# Exploring a nanobody interface with a ParB/Sulfiredoxin domain protein

The target is a bacterial ParB/Sulfiredoxin domain-containing protein, and the sequence here may be just one domain of it. The site combines helices and loops, and the binder is a 124-residue nanobody.

Target sequence: MHSIEFDKSIIKGVKLINVEKIITHEEIIEQKADKLIKYIESFNYDDIIISSILCCSKSFVIIDGHHRYFALKKLGYKQIPVTLLDYDSDQIKTDYVEKITKNQIVEYGVAGKLLTPKSTRHVFYSSSSKNWEPIILLSSLFKLKGSKNL

Starting nanobody: QVQLVESGGGLVQAGGSLRLSCAASRYTKNIQLMAWFRRAPGKEREFVAAIRLELDTTYYADSVKGRFTISRDHAKNTVSLQMNSLRPEDTAVYYCAIRDYSDSSGFNNRYQYWGQGTRVTVSA

Here is the predicted structure of the unmutated complex.
């Protein structure tokens, strides 16, 4: 096991969040979401392991995990695992700065304006690698009840 | 059904101010956001400002930040938009909108309830 070193203050919380609080900014790819739904359903009553989605701690706009959000909501989960990030931090940036800014992502989400799938990608600064790393590495694994237990 | 009624629009000179208000005829129990949008002649409707009710957090389009202030009355489910330092490009019909937690189709992030609009004209 190896540790990723980074500014820990960018993580504001890791917890279950009411699915209705979360705001999306991208359309989903329906076929991809359907595959994930079927995968989760295949566990029936057995617990599932799923990584947290990443959200802005202030706006609850999704930073990463639109398909997981859609799948869990569609299956009837009332709360889902979320890592809340300090999205204003300079330790988090978009890979497509020229296309869309973090402020614009929050605005689009709040305005109900959906971007095409995979329009945004995020990275964070790792002091251990001295490089920008994919934001998904900040996710945590959660155990949830199987969908048949809902 | 919720009806939203905007008021406060009118004609004003550039540099002036207006205050818009929006009242709901009935409550929805689970309001997530109350917002203002605007539509200028020949353009798509665009986002202006929103307030997230459970957190009291405000959001502004870059074009209005620092000039406009959204606020609300928690008891009446009303929202106001204080518009200062108005410019001719702010000329538009302004719409109040509500996004409700109860929309199970929230996958689209759509505002479900809209007002009829109030016209704001800013003369040079």
């Amino acid at each position: 096991m190896h540790s990723i070193e980074f500014d820990k203050s960018i993580i504001k919380g890791v917890k279950l969040i009411n699915v209705e609080k979360i705001i999306t900014h991208e359309e989903i790819i329906e076929q991809k979401a359907d595959k994930l739904i079927k995968y989760i359903e295949s566990f029936n009553y057995d617990d599932i392991i799923i990584s947290s989605i990443l959200c802005c701690s202030k706006s609850f706009v999704i930073i990463d995990g639109h398909h997981r959000y859609f799948a869990l909501k569609k299956l009837g989960y009332k709360q889902i695992p979320v890592t809340l990030l300090d999205y204003d931090s300079d330790q988090i940036k978009t890979d497509y700065v020229e296309k869309i800014t973090k402020n614009q992502i929050v605005e689009y989400g709040v305005a109900g304006k959906l971007l095409t799938p995979k329009s945004t990608r995020h990275v964070f600064y790792s002091s251990s690698s001295k490089n920008w790393e994919p934001i998904i590495l900040l996710s945590s694994l959660f155990k949830l009840k199987g969908s048949k237990n809902l | 059904q919720v009806q939203l009624v905007e008021s406060g629009g009118g004609l004003v000179q550039a540099g002036g101010s207006l205050r818009l208000s929006c009242a709901a005829s009935r409550y929805t129990k689970n309001i997530q956001l109350m917002a203002w949008f605007r539509r200028a002649p020949g353009k798509e409707r665009e986002f202006v400002a929103a307030i997230r009710l459970e957190l009291d957090t405000t959001y502004y389009a870059d074009s209005v930040k620092g000039r406009f202030t959204i606020s609300r009355d928690h008891a009446k489910n009303t929202v106001s938009l204080q518009m200062n330092s108005l410019r001719p490009e702010d000329t538009a019909v302004y719409y109040c909108a509500i996004r409700d937690y109860s929309d199970s189709s929230g996958f689209n992030n759509r505002y479900q309830y809209w007002g009829q609009g109030t016209r704001v004209t800013v003369s040079a």

Residues are numbered sequentially along each chain, not by an antibody scheme. All structures and outcomes here are computed predictions, untested by experiment.

The target offers nonpolar surface at Ile23, Phe60, Phe70, Val106, Val110 and Ala111, alongside charged residues such as Glu20 and Lys21. The starting nanobody meets it with all three binding loops (CDR1, CDR2 and CDR3) and with framework residues Phe37 and Phe47. Each mutant is made from, and compared with, the best design so far, called the working design.

## Arg52 to Gln and Thr57 to Ser

Per the model, changing Arg52 to Gln and Thr57 to Ser probably impairs recognition of the target severely. In CDR2, Arg52 hydrogen-bonds to the target backbone at Lys21 and Ser59, while Thr57 only grazes target Lys58. The shorter, neutral glutamine may fail to bridge those sites, but the mutant has no reliable bound structure to inspect. Neither substitution is kept.

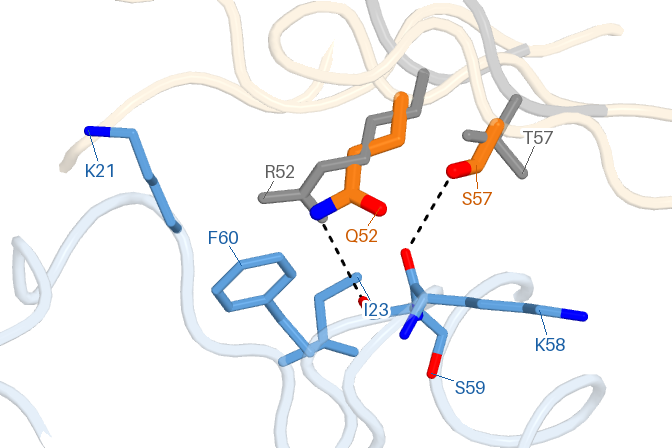
Arg52 to Gln and Thr57 to Ser near target Lys21, Lys58 and Ser59, with old side chains gray, new ones orange and target residues blue. Dashes in these pictures mark polar contacts in a single prediction; only those that persist from model to model count as bonds in the text.

## Arg52 to Pro and Asp103 to Lys

With Arg52 to Pro and Asp103 to Lys, predicted binding suffers greatly. Asp103, in CDR3, has no consistent target contact to lose, whereas proline cannot donate the hydrogen bonds of Arg52 and also constrains the backbone. Position 52 is thus the likelier cause, although the mutant cannot be placed with confidence. The starting design stays.

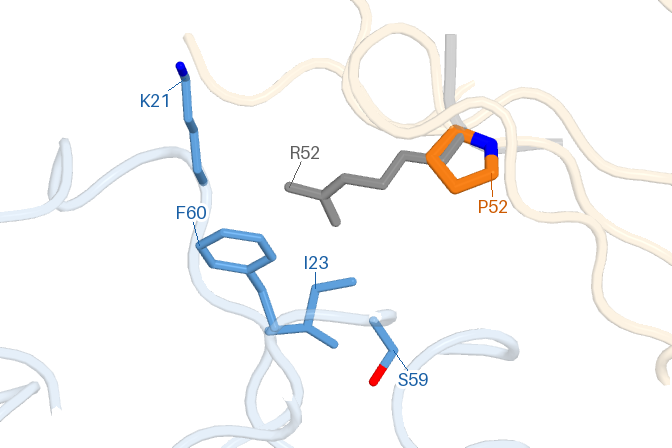
Arg52 to Pro, with target Lys21, Ile23, Ser59 and Phe60.

## Arg52 to Lys and Phe107 to Gln

The mutant combining Arg52 to Lys and Phe107 to Gln looks like a far worse binder than the working design in the prediction. No dependable binding arrangement emerges. Lysine keeps the charge but lacks arginine's branched array of hydrogen-bond donors, and glutamine removes a CDR3 ring that rests on target Phe70, Lys73 and Lys74. Either could matter, and both are discarded.

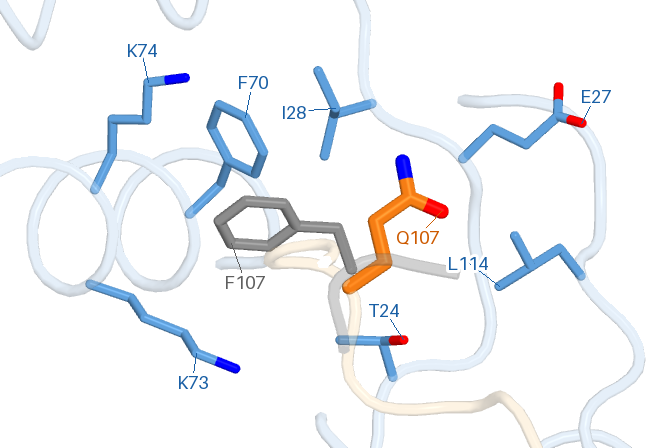
Phe107 to Gln, with target residues including Phe70, Lys73 and Lys74.

## Glu54 to Asp

Glu54 to Asp is predicted to make the binder stickier toward the target. The CDR2 glutamate lies against target Lys21 and forms a salt bridge with it, while aspartate, one carbon shorter, hardly reaches it. Binder Phe107 also loses its packing against target Lys73. These losses do not explain the gain. Asp54 enters the working design.

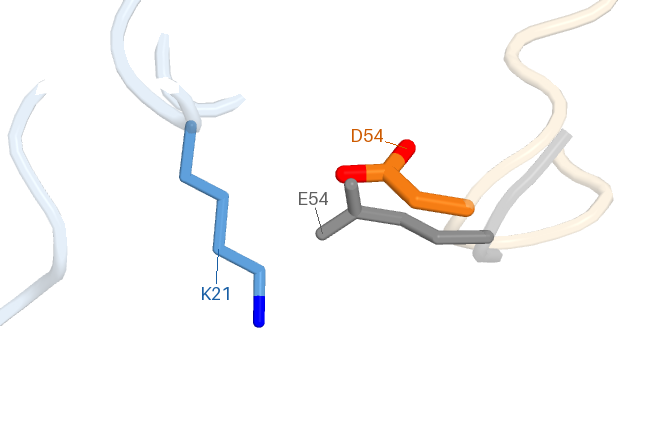
Glu54 to Asp beside target Lys21.

## Asp54 to Lys and Tyr111 to Phe

The computed outcome of Asp54 to Lys with Tyr111 to Phe is a less stable complex. Lys54 gains a salt bridge to target Glu20. In CDR3, Phe111 still covers target Ala111 but, lacking a hydroxyl, loses the hydrogen bond to the target's Val110 backbone. Binder Arg99 now bonds to that backbone, and binder Tyr101 meets target Lys73. The missing hydroxyl or a positive charge near target Lys21 may outweigh these additions. The pair is dropped.

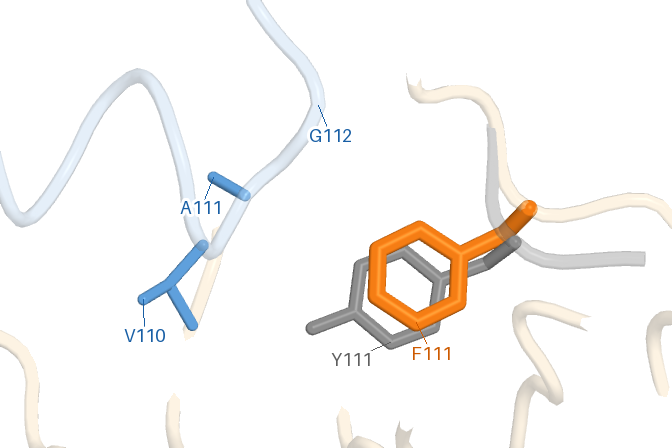
Tyr111 to Phe, with target Val110, Ala111 and Gly112.

## Thr57 to Asp and Tyr101 to His

The modelled interaction suffers badly on changing Thr57 to Asp and Tyr101 to His. Beforehand, Thr57 brushes target Lys58, and Tyr101 in CDR3 leans on target Glu20. Afterward, the binder's placement is too uncertain to tell whether the added charge or the smaller ring is responsible. The working design is unchanged.

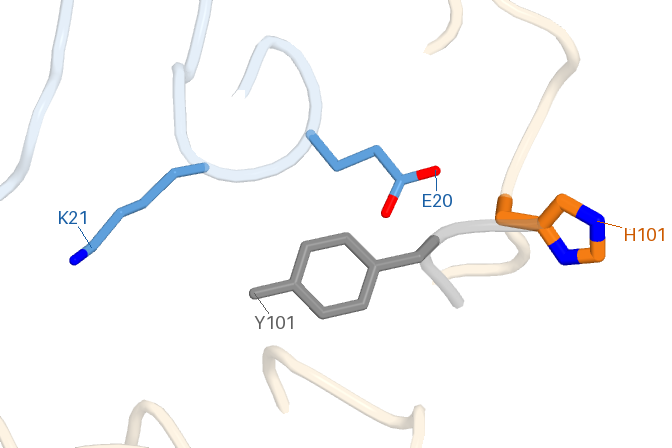
Tyr101 to His, overlaid on the earlier design's pose, with target Glu20 and Lys21.

## Asp54 to Tyr

Per the model, Asp54 to Tyr probably impairs recognition of the target. Aspartate's faint contact with target Lys21 gives way to a ring with no stable partner. Binder Gln32 and Arg99 gain hydrogen bonds to the target backbone at Ile22 and Val110, respectively, but binder Tyr59 loses its packing against target Val106. A short acidic side chain seems to suit this position, and Asp54 stays.

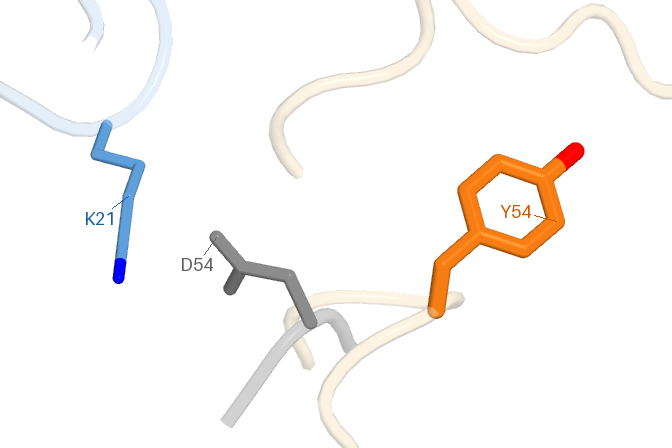
Asp54 to Tyr beside target Lys21.

## Leu33 to Trp and Tyr101 to Arg

With Leu33 to Trp and Tyr101 to Arg, predicted binding improves. In CDR1, leucine packs only against target Val110, whereas tryptophan spans both Val110 and Ile23. Arg101 rests on target Glu20 as tyrosine does. Wider nonpolar coverage is a plausible reason, though a positive charge near the glutamate may also help. Both substitutions are carried forward.

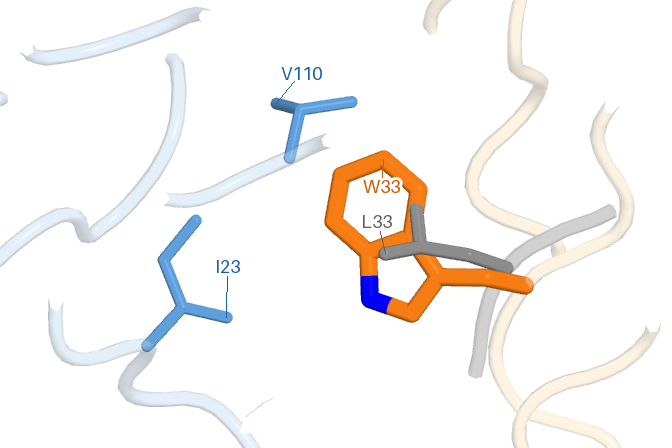
Leu33 to Trp, with target Ile23 and Val110.

## Tyr59 to Leu and Arg110 to Leu

The mutant with Tyr59 to Leu and Arg110 to Leu looks like a much worse binder than the working design in the model. In CDR2, Leu59 retains target Val106 and Val110 but loses Ser59. Binder position 110, in CDR3, only skims target Gly112 either way.

Other contacts shift too: binder Trp33 trades target Ile23 for Ser59, and binder Arg52 loses its hydrogen bond and packing with target Lys21. Binder Asp54 gains a salt bridge to that lysine, and binder Thr57 a hydrogen bond to the target's Lys58 backbone, apparently without compensating. Tyr59 may help seat its neighbours, but its effect is not isolated. Neither leucine is kept.

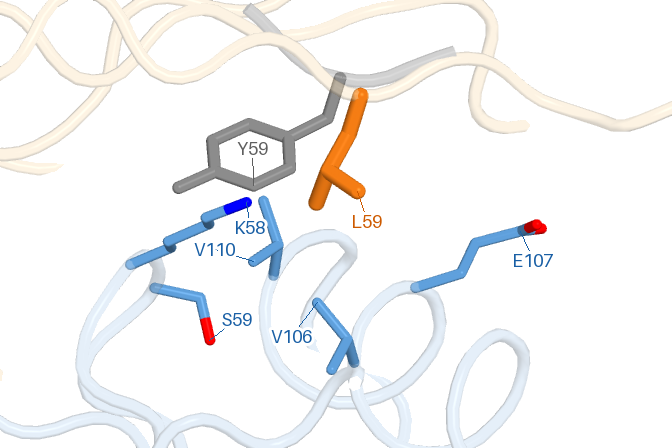
Tyr59 to Leu, with target residues including Ser59, Val106 and Val110.

## Arg99 to Tyr and Ser104 to Arg

Arg99 to Tyr and Ser104 to Arg are predicted to leave the binder less sticky. The original CDR3 residues lightly touch target Ile23 and Lys73, respectively, and neither replacement holds a contact. Binder Asn108 gains packing against target Leu114, while binder Gln32 loses its hydrogen bond to the target's Glu20 backbone. The cost may therefore be indirect. The pair is set aside.

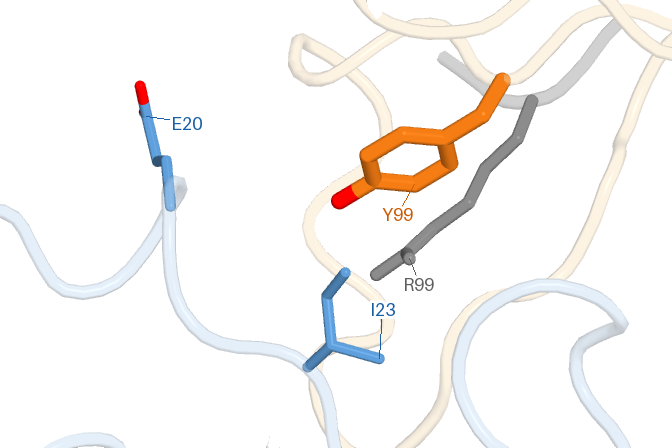
Arg99 to Tyr, with target Glu20 and Ile23.

## Phe107 to Met and Tyr111 to Arg

The expected outcome of Phe107 to Met with Tyr111 to Arg is a greatly destabilized complex. Two CDR3 rings go at once: Phe107 sits on target Phe70, and Tyr111 covers target Ala111 while bonding to the Val110 backbone. Flexible replacements may reproduce these contacts poorly, but there is no trustworthy bound structure to confirm it. Both rings remain in the working design.

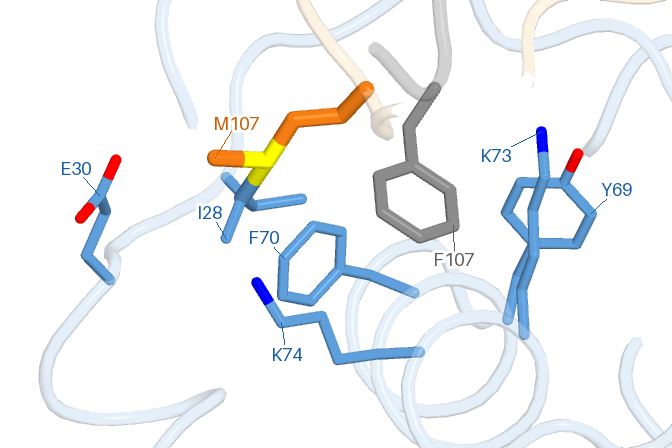
Phe107 to Met, with target residues including Tyr69, Phe70 and Lys73.

## Ser104 to Val

The predicted interaction is essentially unaffected by Ser104 to Val. Serine's glancing contact with target Lys73 disappears, and binder Asn109 gains packing against target Thr24 and Gly112. Position 104 seems to contribute little directly, and serine is retained.

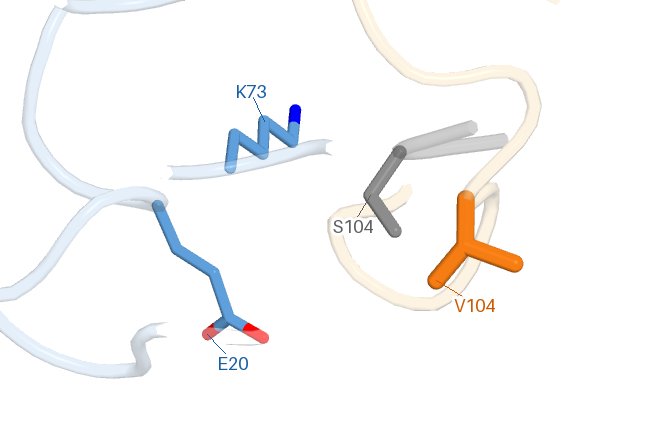
Ser104 to Val, with target Glu20 and Lys73.

## Phe107 to Val

Per the model, Phe107 to Val probably leaves recognition of the target intact. Valine still reaches target Phe70, and binder Asn109 again gains packing against target Thr24 and Gly112. A ring thus appears unnecessary here. This casts more suspicion on the earlier Arg52 to Lys and Tyr111 to Arg substitutions, without clearing glutamine or methionine at 107. The working design keeps Phe107.

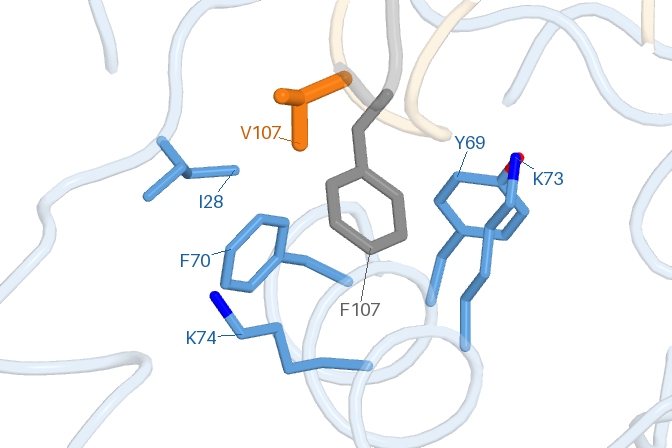
Phe107 to Val, with target residues including Tyr69, Phe70 and Lys73.

## Trp33 to Phe and Arg101 to Lys

With Trp33 to Phe and Arg101 to Lys, computed binding improves. Phe33 retains both target Ile23 and Val110, while Lys101 has only marginal contact with target Glu20, where arginine packs. The smaller ring may fit more comfortably, but the contacts do not reveal which substitution helps. Both are adopted.

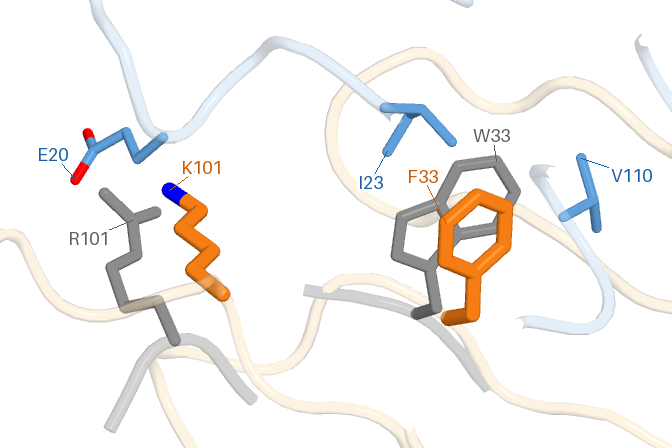
Trp33 to Phe and Arg101 to Lys, with target Glu20, Ile23 and Val110.

## Arg52 to Tyr

The Arg52 to Tyr mutant is predicted to be a far worse binder than the working design. Tyrosine keeps a hydrogen bond to the target's Lys21 backbone and meets Ile23, but loses the Ser59 backbone bond and the packing against Lys21. Binder Lys101 settles onto target Glu20. This lone substitution is the clearest evidence for Arg52, whose value probably lies in joining two target segments. Arginine stays.

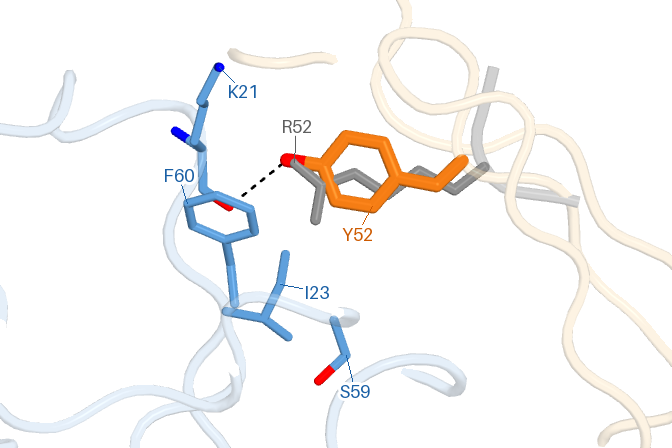
Arg52 to Tyr, with target Lys21, Ile23, Ser59 and Phe60.

## The final design

The best design overall carries Leu33 to Phe, Glu54 to Asp and Tyr101 to Lys. It is predicted to bind far better than the starting nanobody, with a confidently modelled interface.

Final sequence: QVQLVESGGGLVQAGGSLRLSCAASRYTKNIQFMAWFRRAPGKEREFVAAIRLDLDTTYYADSVKGRFTISRDHAKNTVSLQMNSLRPEDTAVYYCAIRDKSDSSGFNNRYQYWGQGTRVTVSA

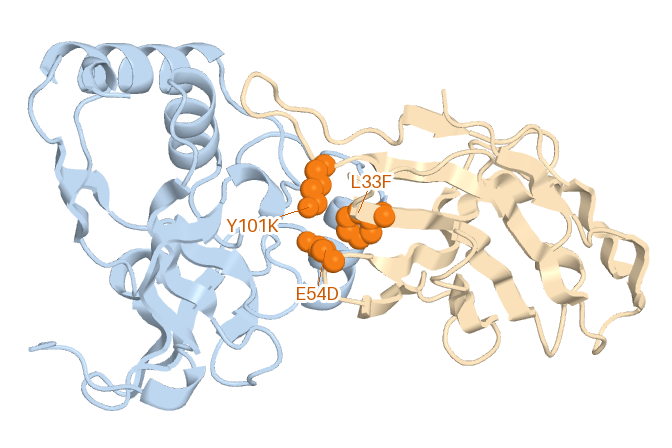
The whole final complex, with the target pale blue, the binder pale orange and side chains that differ from the start as orange spheres.

## What this target wants from a binder

The predictions favor aromatic coverage around target Val110 and Ala111, supplied by binder Phe33, Phe37, Phe47, Tyr59 and Tyr111, although the two framework residues are never varied. A ring at binder position 33 also reaches target Ile23. Against target Phe70, either phenylalanine or valine serves at binder position 107.

They also favor keeping hydrogen bonds to the target backbone, above all from binder Arg52 to Lys21 and Ser59. Binder Gln32, Arg99, Asn109 and Tyr111 make further bonds of this kind in the final model. Near target Glu20 and Lys21, the preferred binder residues are a short aspartate at 54 and lysine at 101, though the lysine's contribution cannot be separated from that of Phe33.

The predictions argue against replacing binder Arg52 or putting tyrosine at 54 and, less directly, against disturbing Tyr59 or Tyr111. Nor do they reward salt bridges for their own sake: Asp54 is favored over a glutamate that forms one.